# Fitting a minibinder to a DUF4365 protein

An arginine sits on a β-strand of our target, a DUF4365 domain-containing protein from Gammaproteobacteria. Its positively charged tip can pair with an acid or donate hydrogen bonds, while its long stem offers a surface to pack against.

The target sequence: MPQYKRKRRTRELMIADLSTNHIEYFALKAGFSIEKLEVDYGYDVRLYTYNNDGEFENGTIYFQLKATDNIDQYRLKSGGFSFPIEKKHLETWLKEIEPVILILFDAQEEKAYWVYLQLYFEQQNIFFDAIQTERFSVHLNEVVDVDAIRKWRNYKNSLFSQLYGHIKRHV

The starting minibinder, 85 residues long: GVEGMSIDELLEELDEISKRLDDDAPHRAYNIVLFMAQHNNMPDAEDVLEEVAEYVEKNPDSKDAKRLYELVKRLIEILEERASQ

The predicted pose of the binder on its target:
């Protein structure tokens, strides 16, 4: 007889949820809010920011969250972590105008690390296309905390300040 | 052998072998060597080669473990030569 398994809340689902909660906690502490995205454009979460008067600021920050019970798999003895990403996903994320932050969440220590993907490749674009592999390994060395959230806001605000007045809607 | 293989060919085989072995050390070796290849930066070269050598010692009957070592060693040699230019 075939045995049909009930749908399970797996450990993978649990640590994915914990990673989202971890980011939301720091966003809330900074006075900001997140949205968990239902429509899959390859991002898990969006961050909304507000000025000191509590007024909404235009633009958001997108997040791709990766959670693991075995972060030592990615650890470098030289410092930080090296995390492999499918190049086809990176190509989509790097074309995004708004900042895309990759998060690596250590479910055992309940700490997260981050990298701003567009900025990362702005500084290291020499060999992305030179080696024909399916994946690219990015380096993460910054810890997620309230100060990180405020840095992300600054990245987004600086970007939008540069764009203001240079975008034409007429075709 | 590994003579005459390009970086791309070596990395492709390394990826395949790491997936077949499906163990922490092979996966780390692929990820770290990939990082070094893509960043032209050799921060962990000696450490990763040592870790793979230890893995081979723990798996003496594994042809894939032995091949993993050959690939990592050759890749490090090529990448060190590239970095010295």
């Amino acid at each position: 007889m075939p045995q049909y398994k009930r749908k399970r809340r797996t450990r993978e689902l649990m640590i994915a949820d914990l990673s989202t909660n971890h980011i939301e906690y720091f966003a809330l502490k900074a006075g900001f809010s997140i949205e968990k995205l239902e429509v899959d454009y390859g991002y898990d979460v969006r961050l909304y920011t507000y000025n000191n008067d509590g007024e909404f600021e235009n633009g958001t920050i997108y997040f791709q969250l990766k959670a693991t019970d075995n972060i030592d798999q990615y650890r470098l003895k030289s410092g930080g972590f090296s995390f492999p990403i499918e190049k086809k996903h990176l190509e989509t994320w790097l074309k995004e105008i708004e900042p895309v932050i990759l998060i690596l969440f250590d479910a055992q220590e309940e700490k997260a690390y981050w990298v701003y993907l567009q900025l990362y490749f702005e500084q290291q674009n020499i060999f992305f296309d030179a080696i024909q592999t399916e994946r690219f390994s990015v380096h993460l060395n910054e810890v997620v905390d309230v100060d990180a959230i405020r840095k992300w806001r600054n990245y987004k605000n600086s970007l939008f300040s540069q764009l203001y007045g240079h975008i034409k809607r007429h075709v | 052998g590994v003579e005459g293989m390009s970086i791309d060919e070596l990395l492709e085989e390394l990826d395949e072998i790491s997936k077949r072995l499906d163990d922490d050390a092979p996966h780390r070796a692929y990820n770290i060597v990939l990082f070094m290849a893509q960043h032209n930066n050799m921060p962990d070269a000696e450490d990763v080669l040592e870790e793979v050598a230890e893995y081979v010692e723990k798996n003496p009957d594994s042809k894939d473990a032995k091949r993993l070592y050959e690939l990592v060693k050759r890749l490090i040699e090529i990448l060190e030569e590239r970095a010295s230019q």

That arginine is the target's R135, and it starts out in a salt bridge with the binder's D15. The binder's second helix lies across the neighboring strands, and its third meets the target's L76–S78 loop. Below, residues numbered 70 and up belong to the target unless stated otherwise, and all mutations are in the binder.

Every structure and every shift in binding here is a computed prediction, unconfirmed by measurement. Each round is compared with the working design, the best one so far.

## 1. What does F to T at position 35 do?

The mutation is predicted to weaken binding sharply. F35, on the second helix, packs against L76, S82, S137 and H139. Threonine offers only a hydrogen bond to S82, and nearby Q38 loses its bonds to T133 and the R135 backbone. The small side chain probably leaves too much of this patch uncovered.

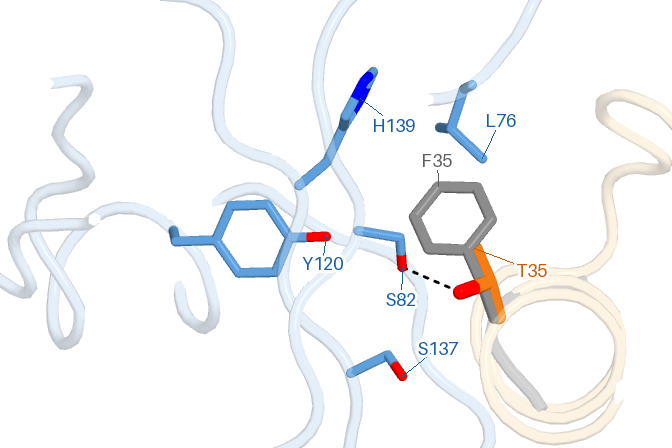
F to T at position 35 beside target L76, S82, S137 and H139, with the old side chain gray, the new one orange and target residues blue. In every panel, a dashed line is a polar contact in that particular model; the description keeps to bonds found in a majority of the models.

## 2. How does D to V at position 8 fare?

This variant is predicted to bind more weakly. Valine, on the first helix, still rests against Q132 but cannot make aspartate's hydrogen bond to that residue's backbone. Q38 again loses its bonds to T133 and R135, so the cost may reach beyond the mutated position.

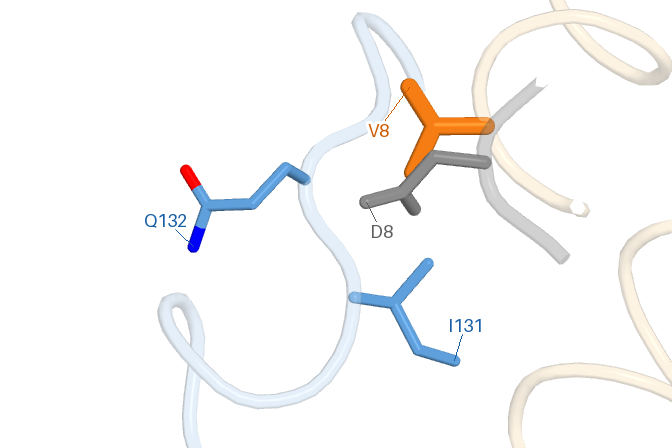
D to V at position 8, with target I131 and Q132.

## 3. What if positions 15, 30, 35 and 44 change together?

D to L at position 15, Y to E at 30, F to E at 35 and D to E at 44 are computed to be highly unfavorable. No reliable bound structure emerges. Trading two packed aromatic rings for charges is a plausible cause, but the four effects cannot be separated.

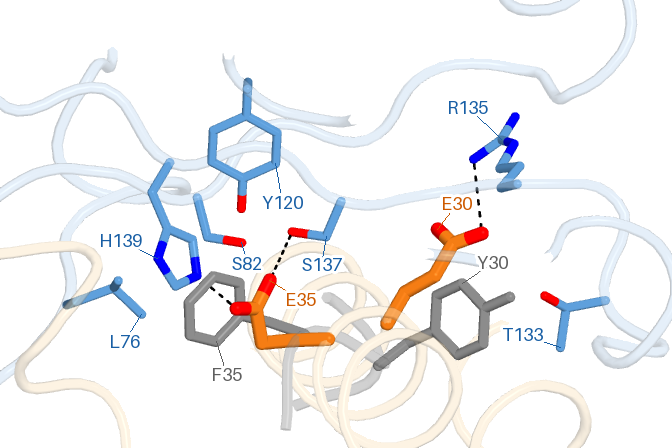
F to E at position 35 and Y to E at 30, with target L76, S82, R135 and H139.

## 4. What comes of P to E at position 43?

It is expected to enhance affinity, and joins the working design. Proline, in the loop before the third helix, only grazes S78, whereas glutamate packs against it. Longer reach or a freer backbone may help, even though I32 slips off L76 and F35 off S137.

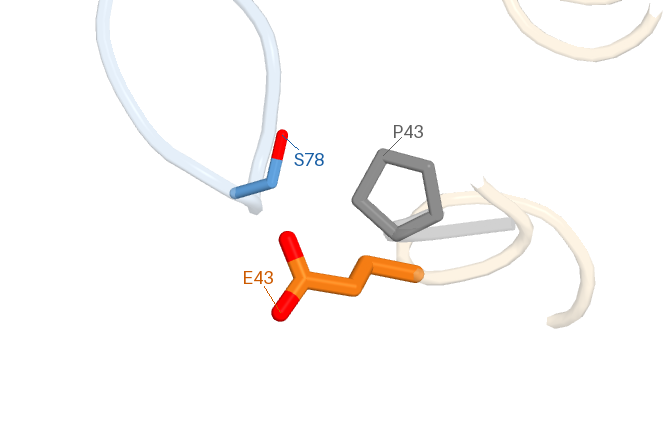
P to E at position 43, with target S78.

## 5. What about positions 24, 37, 44 and 82?

D to E at position 24, A to M at 37, D to E at 44 and R to D at the binder's 82 are predicted to weaken binding. E24 gains a hydrogen bond to N70, E44 keeps aspartate's loop contacts, and M37 hardly reaches the target. The clearest loss is the packing of the binder's R82 on F127, though no mutation is isolated.

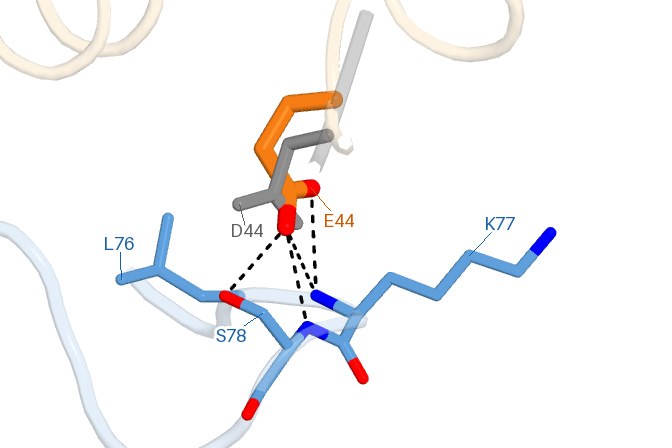
D to E at position 44, with target L76, K77 and S78.

## 6. How does D to V at position 24 fare?

Predicted binding is essentially unchanged, and the working design keeps aspartate. D24 only brushes N70 and Q73, and valine only brushes N70, so there seems little at stake in this pose.

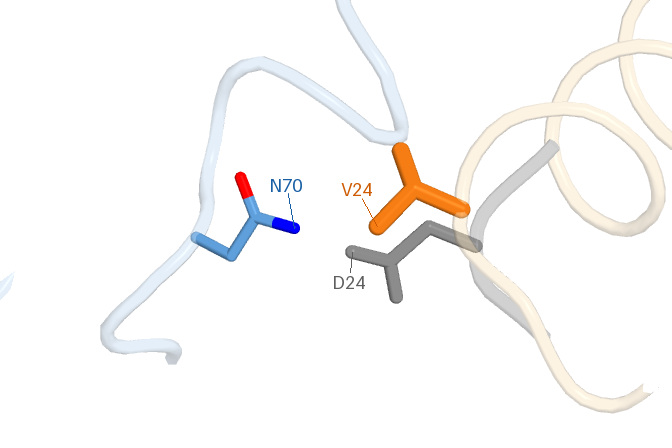
D to V at position 24, with target N70.

## 7. What happens at positions 34, 37, 40 and 43?

L to I at position 34, A to E at 37, N to L at 40 and E to R at 43 are expected to reduce affinity. I34 lacks leucine's contact with T133, E37 and L40 find no lasting partner, and R43 packs on S78 as glutamate does. Hydrogen bonds from D8, N31 and Q38 also disappear, which may outweigh a new one between S18 and R135.

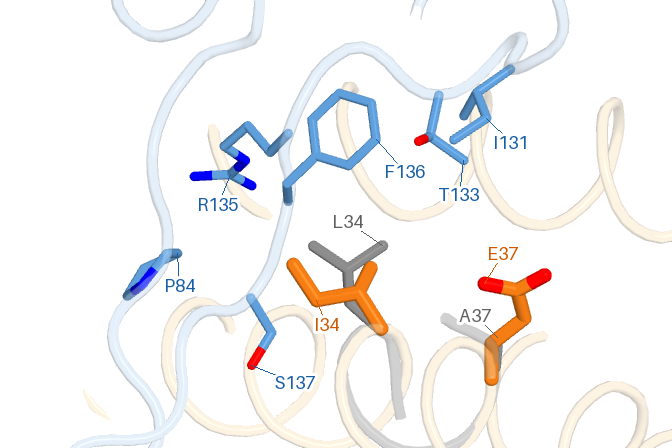
L to I at position 34 and A to E at 37, with target I131, T133, R135 and S137.

## 8. What does F to M at position 35 do?

The variant is predicted to bind much more weakly. Methionine reaches S82, S137, V138 and H139 but leaves L76, and Q38 and D44 each lose a bond to the target's backbone. A flexible chain seems a poor substitute for a flat, rigid ring, even when it finds new neighbors.

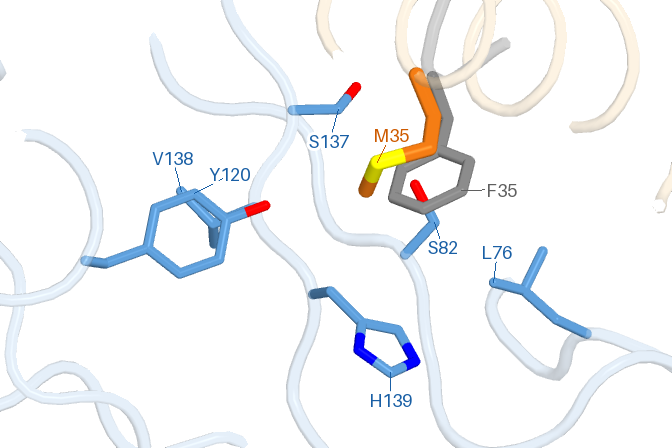
F to M at position 35, with target L76, S82, V138 and H139.

## 9. What if positions 35, 37, 38 and 44 change together?

F to Q at position 35, with A to W at 37, Q to W at 38 and D to W at 44, is computed to be very unfavorable. The complex cannot be modelled with confidence. The set removes the ring at 35 and the hydrogen-bonding groups of Q38 and D44, and three tryptophans may also crowd the interface.

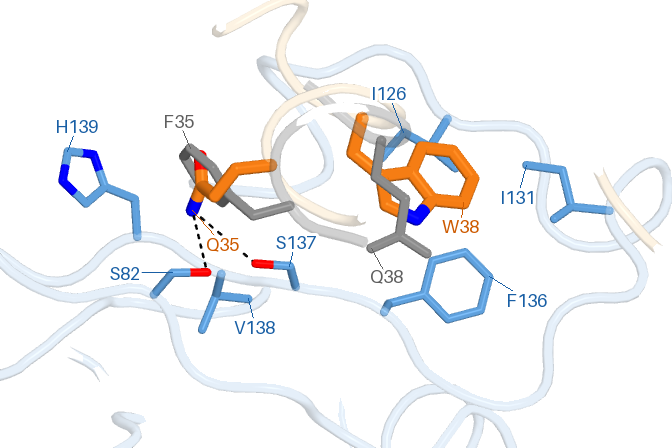
Q to W at position 38 and F to Q at 35, with target S82, F136, S137 and H139.

## 10. What comes of Q to K at position 38?

A large drop in affinity is expected. Q38 hydrogen-bonds to T133 and to the backbone of R135 and S137. Lysine keeps the packing on F136 but trades those bonds for one to the I131 backbone. An amide both donates and accepts hydrogen bonds, while lysine's tip only donates, which likely suits this strand less well.

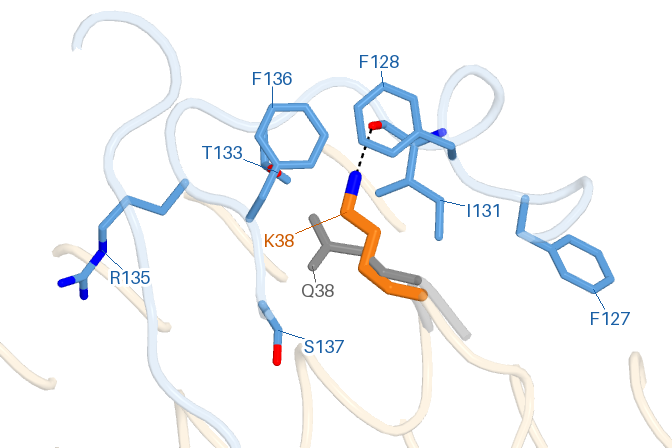
Q to K at position 38, with target I131, T133, R135, F136 and S137.

## 11. How does D to E at position 15 fare?

Binding is predicted to weaken. Glutamate keeps the salt bridge to R135 and avoids aspartate's close approach to the like-charged E134, so its own contacts do not explain the result. Elsewhere, Y30 stops packing on R135 and R28 loses a bond to the Q73 backbone.

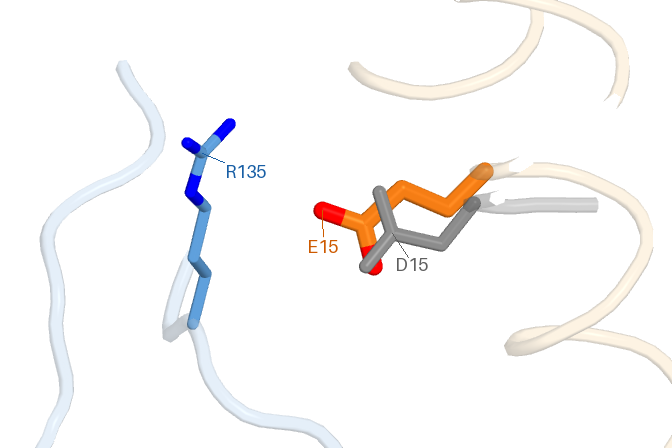
D to E at position 15, with target R135.

## 12. What does I to V at position 32 do?

This variant is predicted to bind more tightly, and becomes the working design. Though smaller, valine packs on L76 where isoleucine only skims it. The second helix may settle differently: D24 bonds to N70, N31 switches a backbone partner from S82 to Q73, and R28 lets go of the D72 and Q73 backbone.

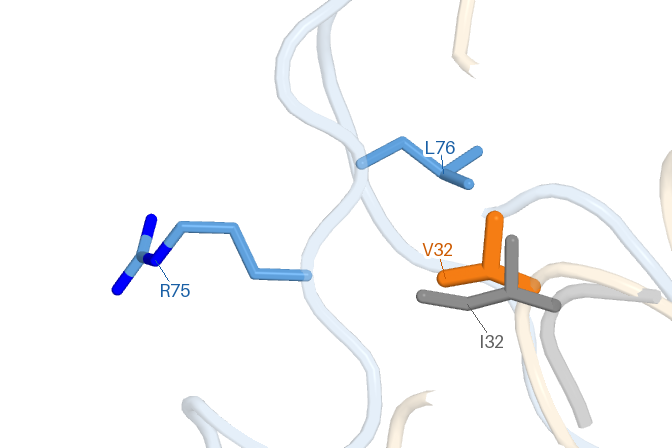
I to V at position 32, with target R75 and L76.

## 13. What about positions 8, 15, 24 and 39?

D to N at position 8, D to W at 15, D to V at 24 and H to Y at 39 are predicted to strengthen binding, and all four enter the working design. W15 packs on R135, a natural pairing of aromatic ring and cation, while E12 takes over the salt bridge. V24 now lies against N70, D72 and Q73. Y39 keeps histidine's hydrogen bonds to Y120 and the S137 backbone, and position 8 stays peripheral. The credit belongs to the set, since valine at 24 makes no clear difference alone in round 6.

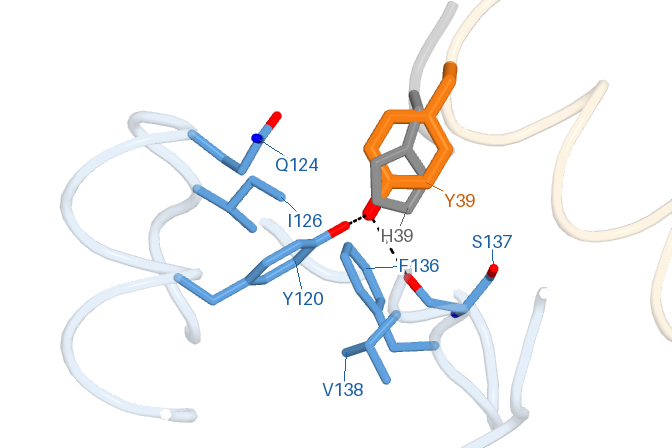
H to Y at position 39, with target Y120, F136 and S137.

## 14. What happens at positions 8, 28, 34 and 44?

N to K at position 8, R to Y at 28, L to V at 34 and D to Q at 44 are expected to reduce affinity greatly. K8 remains marginal, Y28 loses arginine's bond to the R75 backbone, and V34 withdraws from P84 and R135. Q44 leans on K77 without any of aspartate's hydrogen bonds to the loop. Several anchors loosen at once, so none can be singled out.

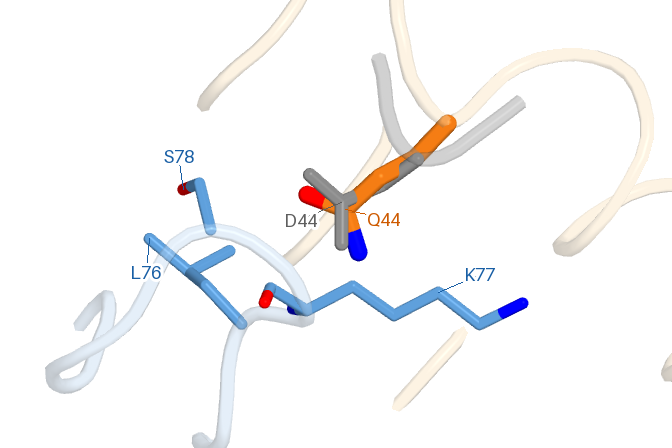
D to Q at position 44, with target L76, K77 and S78.

## 15. What comes of F to L at position 35?

The mutation is computed to be unfavorable. Leucine holds L76 and S82 and adds S137, but misses H139, and Y39 loses its hold on S137. Taken with threonine and methionine, this suggests that the patch prefers an aromatic ring's shape over hydrophobicity alone.

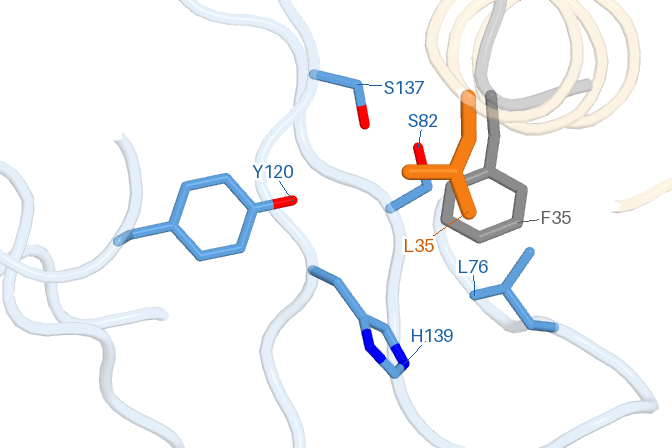
F to L at position 35, with target L76, S82, S137 and H139.

## 16. What if positions 12, 31, 35 and 38 change together?

With E to L at position 12, N to S at 31, F to M at 35 and Q to I at 38, the design is predicted to bind far more weakly. L12 gives up the R135 salt bridge, S31 loses Q73, Y74 and P84, and I38 lacks the bond to the S137 backbone. M35 touches the same residues as phenylalanine here, but its poor showing in round 8 suggests that it could still contribute.

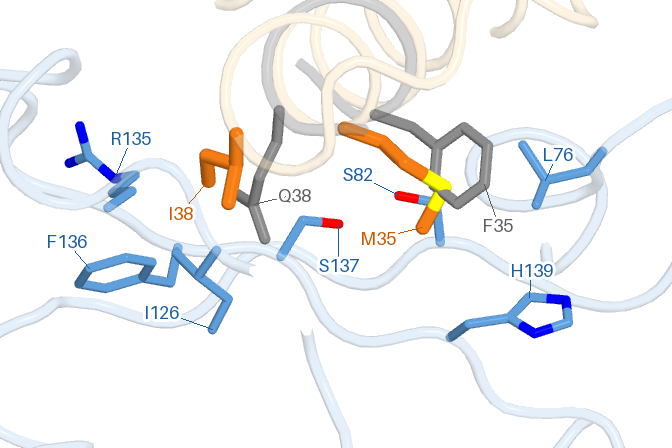
Q to I at position 38 and F to M at 35, with target L76, S82, F136 and S137.

## 17. What about positions 8, 12, 31 and 44?

N to T at position 8, E to W at 12, N to F at 31 and D to M at 44 are predicted to weaken binding severely. No trustworthy pose is found. Hydrophobic side chains replace the polar partners of R135, Q73 and the K77–S78 loop, which is a likely explanation but an untested one.

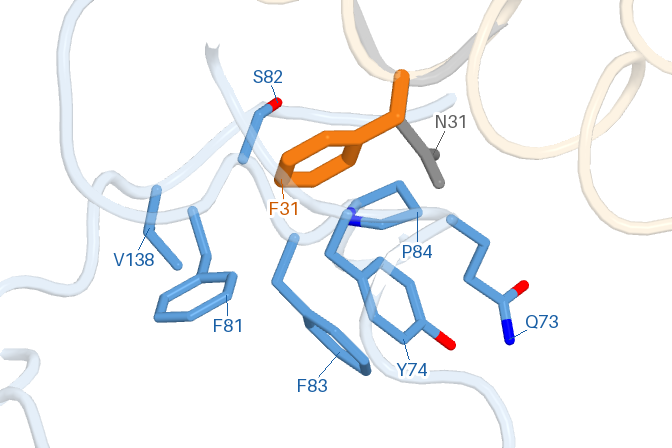
N to F at position 31, with the variant laid onto the earlier design's pose beside target Q73, Y74, S82 and P84.

## 18. What happens at positions 11, 12, 34 and 38?

L to A at position 11, E to A at 12, L to F at 34 and Q to F at 38 are expected to lower affinity steeply. A11 and F34 pack on I131, and F38 on I126, F128 and F136. Meanwhile, positions 12, 30 and 34 all lose contact with R135, and 38 loses its bond to S137. The new hydrophobic packing apparently cannot replace that grip on the strand.

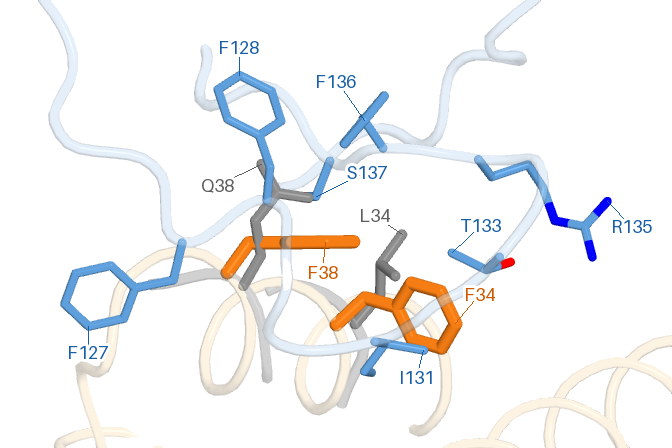
Q to F at position 38 and L to F at 34, with target F128, I131, T133, R135 and F136.

## What does this target want?

The best design comes from round 13 and is predicted to bind far more tightly than the start. It carries D to N at position 8, D to W at 15, D to V at 24, I to V at 32, H to Y at 39 and P to E at 43.

Its sequence: GVEGMSINELLEELWEISKRLDDVAPHRAYNVVLFMAQYNNMEDAEDVLEEVAEYVEKNPDSKDAKRLYELVKRLIEILEERASQ

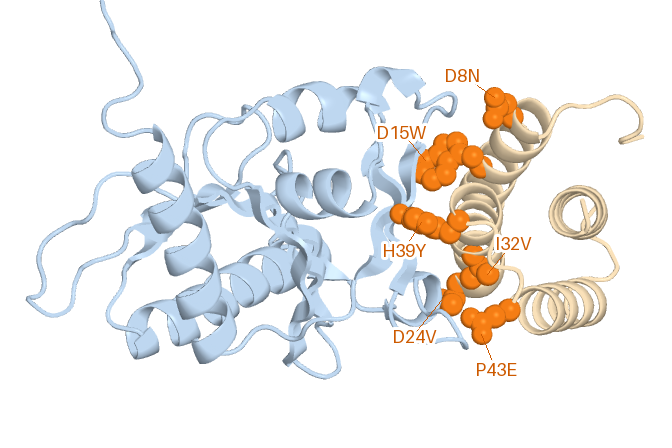
The final complex, with the target pale blue, the binder pale orange and side chains that differ from the start as orange spheres.

The predictions favor a second helix anchored by phenylalanine at 35, against L76, S82 and H139, and by glutamine at 38, whose amide bonds to the S137 backbone. Single mutations also support a compact valine at 32 beside L76 and glutamate in place of proline at 43 beside S78.

The evidence for the rest comes mostly from grouped mutations. The favored arrangement surrounds R135 with an acid at 12, aromatic rings at 15 and 30, and leucine at 34. It keeps hydrogen-bonding side chains at 28 and 31 for the Q73–R75 backbone, at 39 for Y120, and at 44 for the K77–S78 loop.

The predictions argue against replacing the ring at 35 with a small, flexible or aliphatic side chain, putting lysine at 38, or trading the polar anchors for hydrophobic bulk.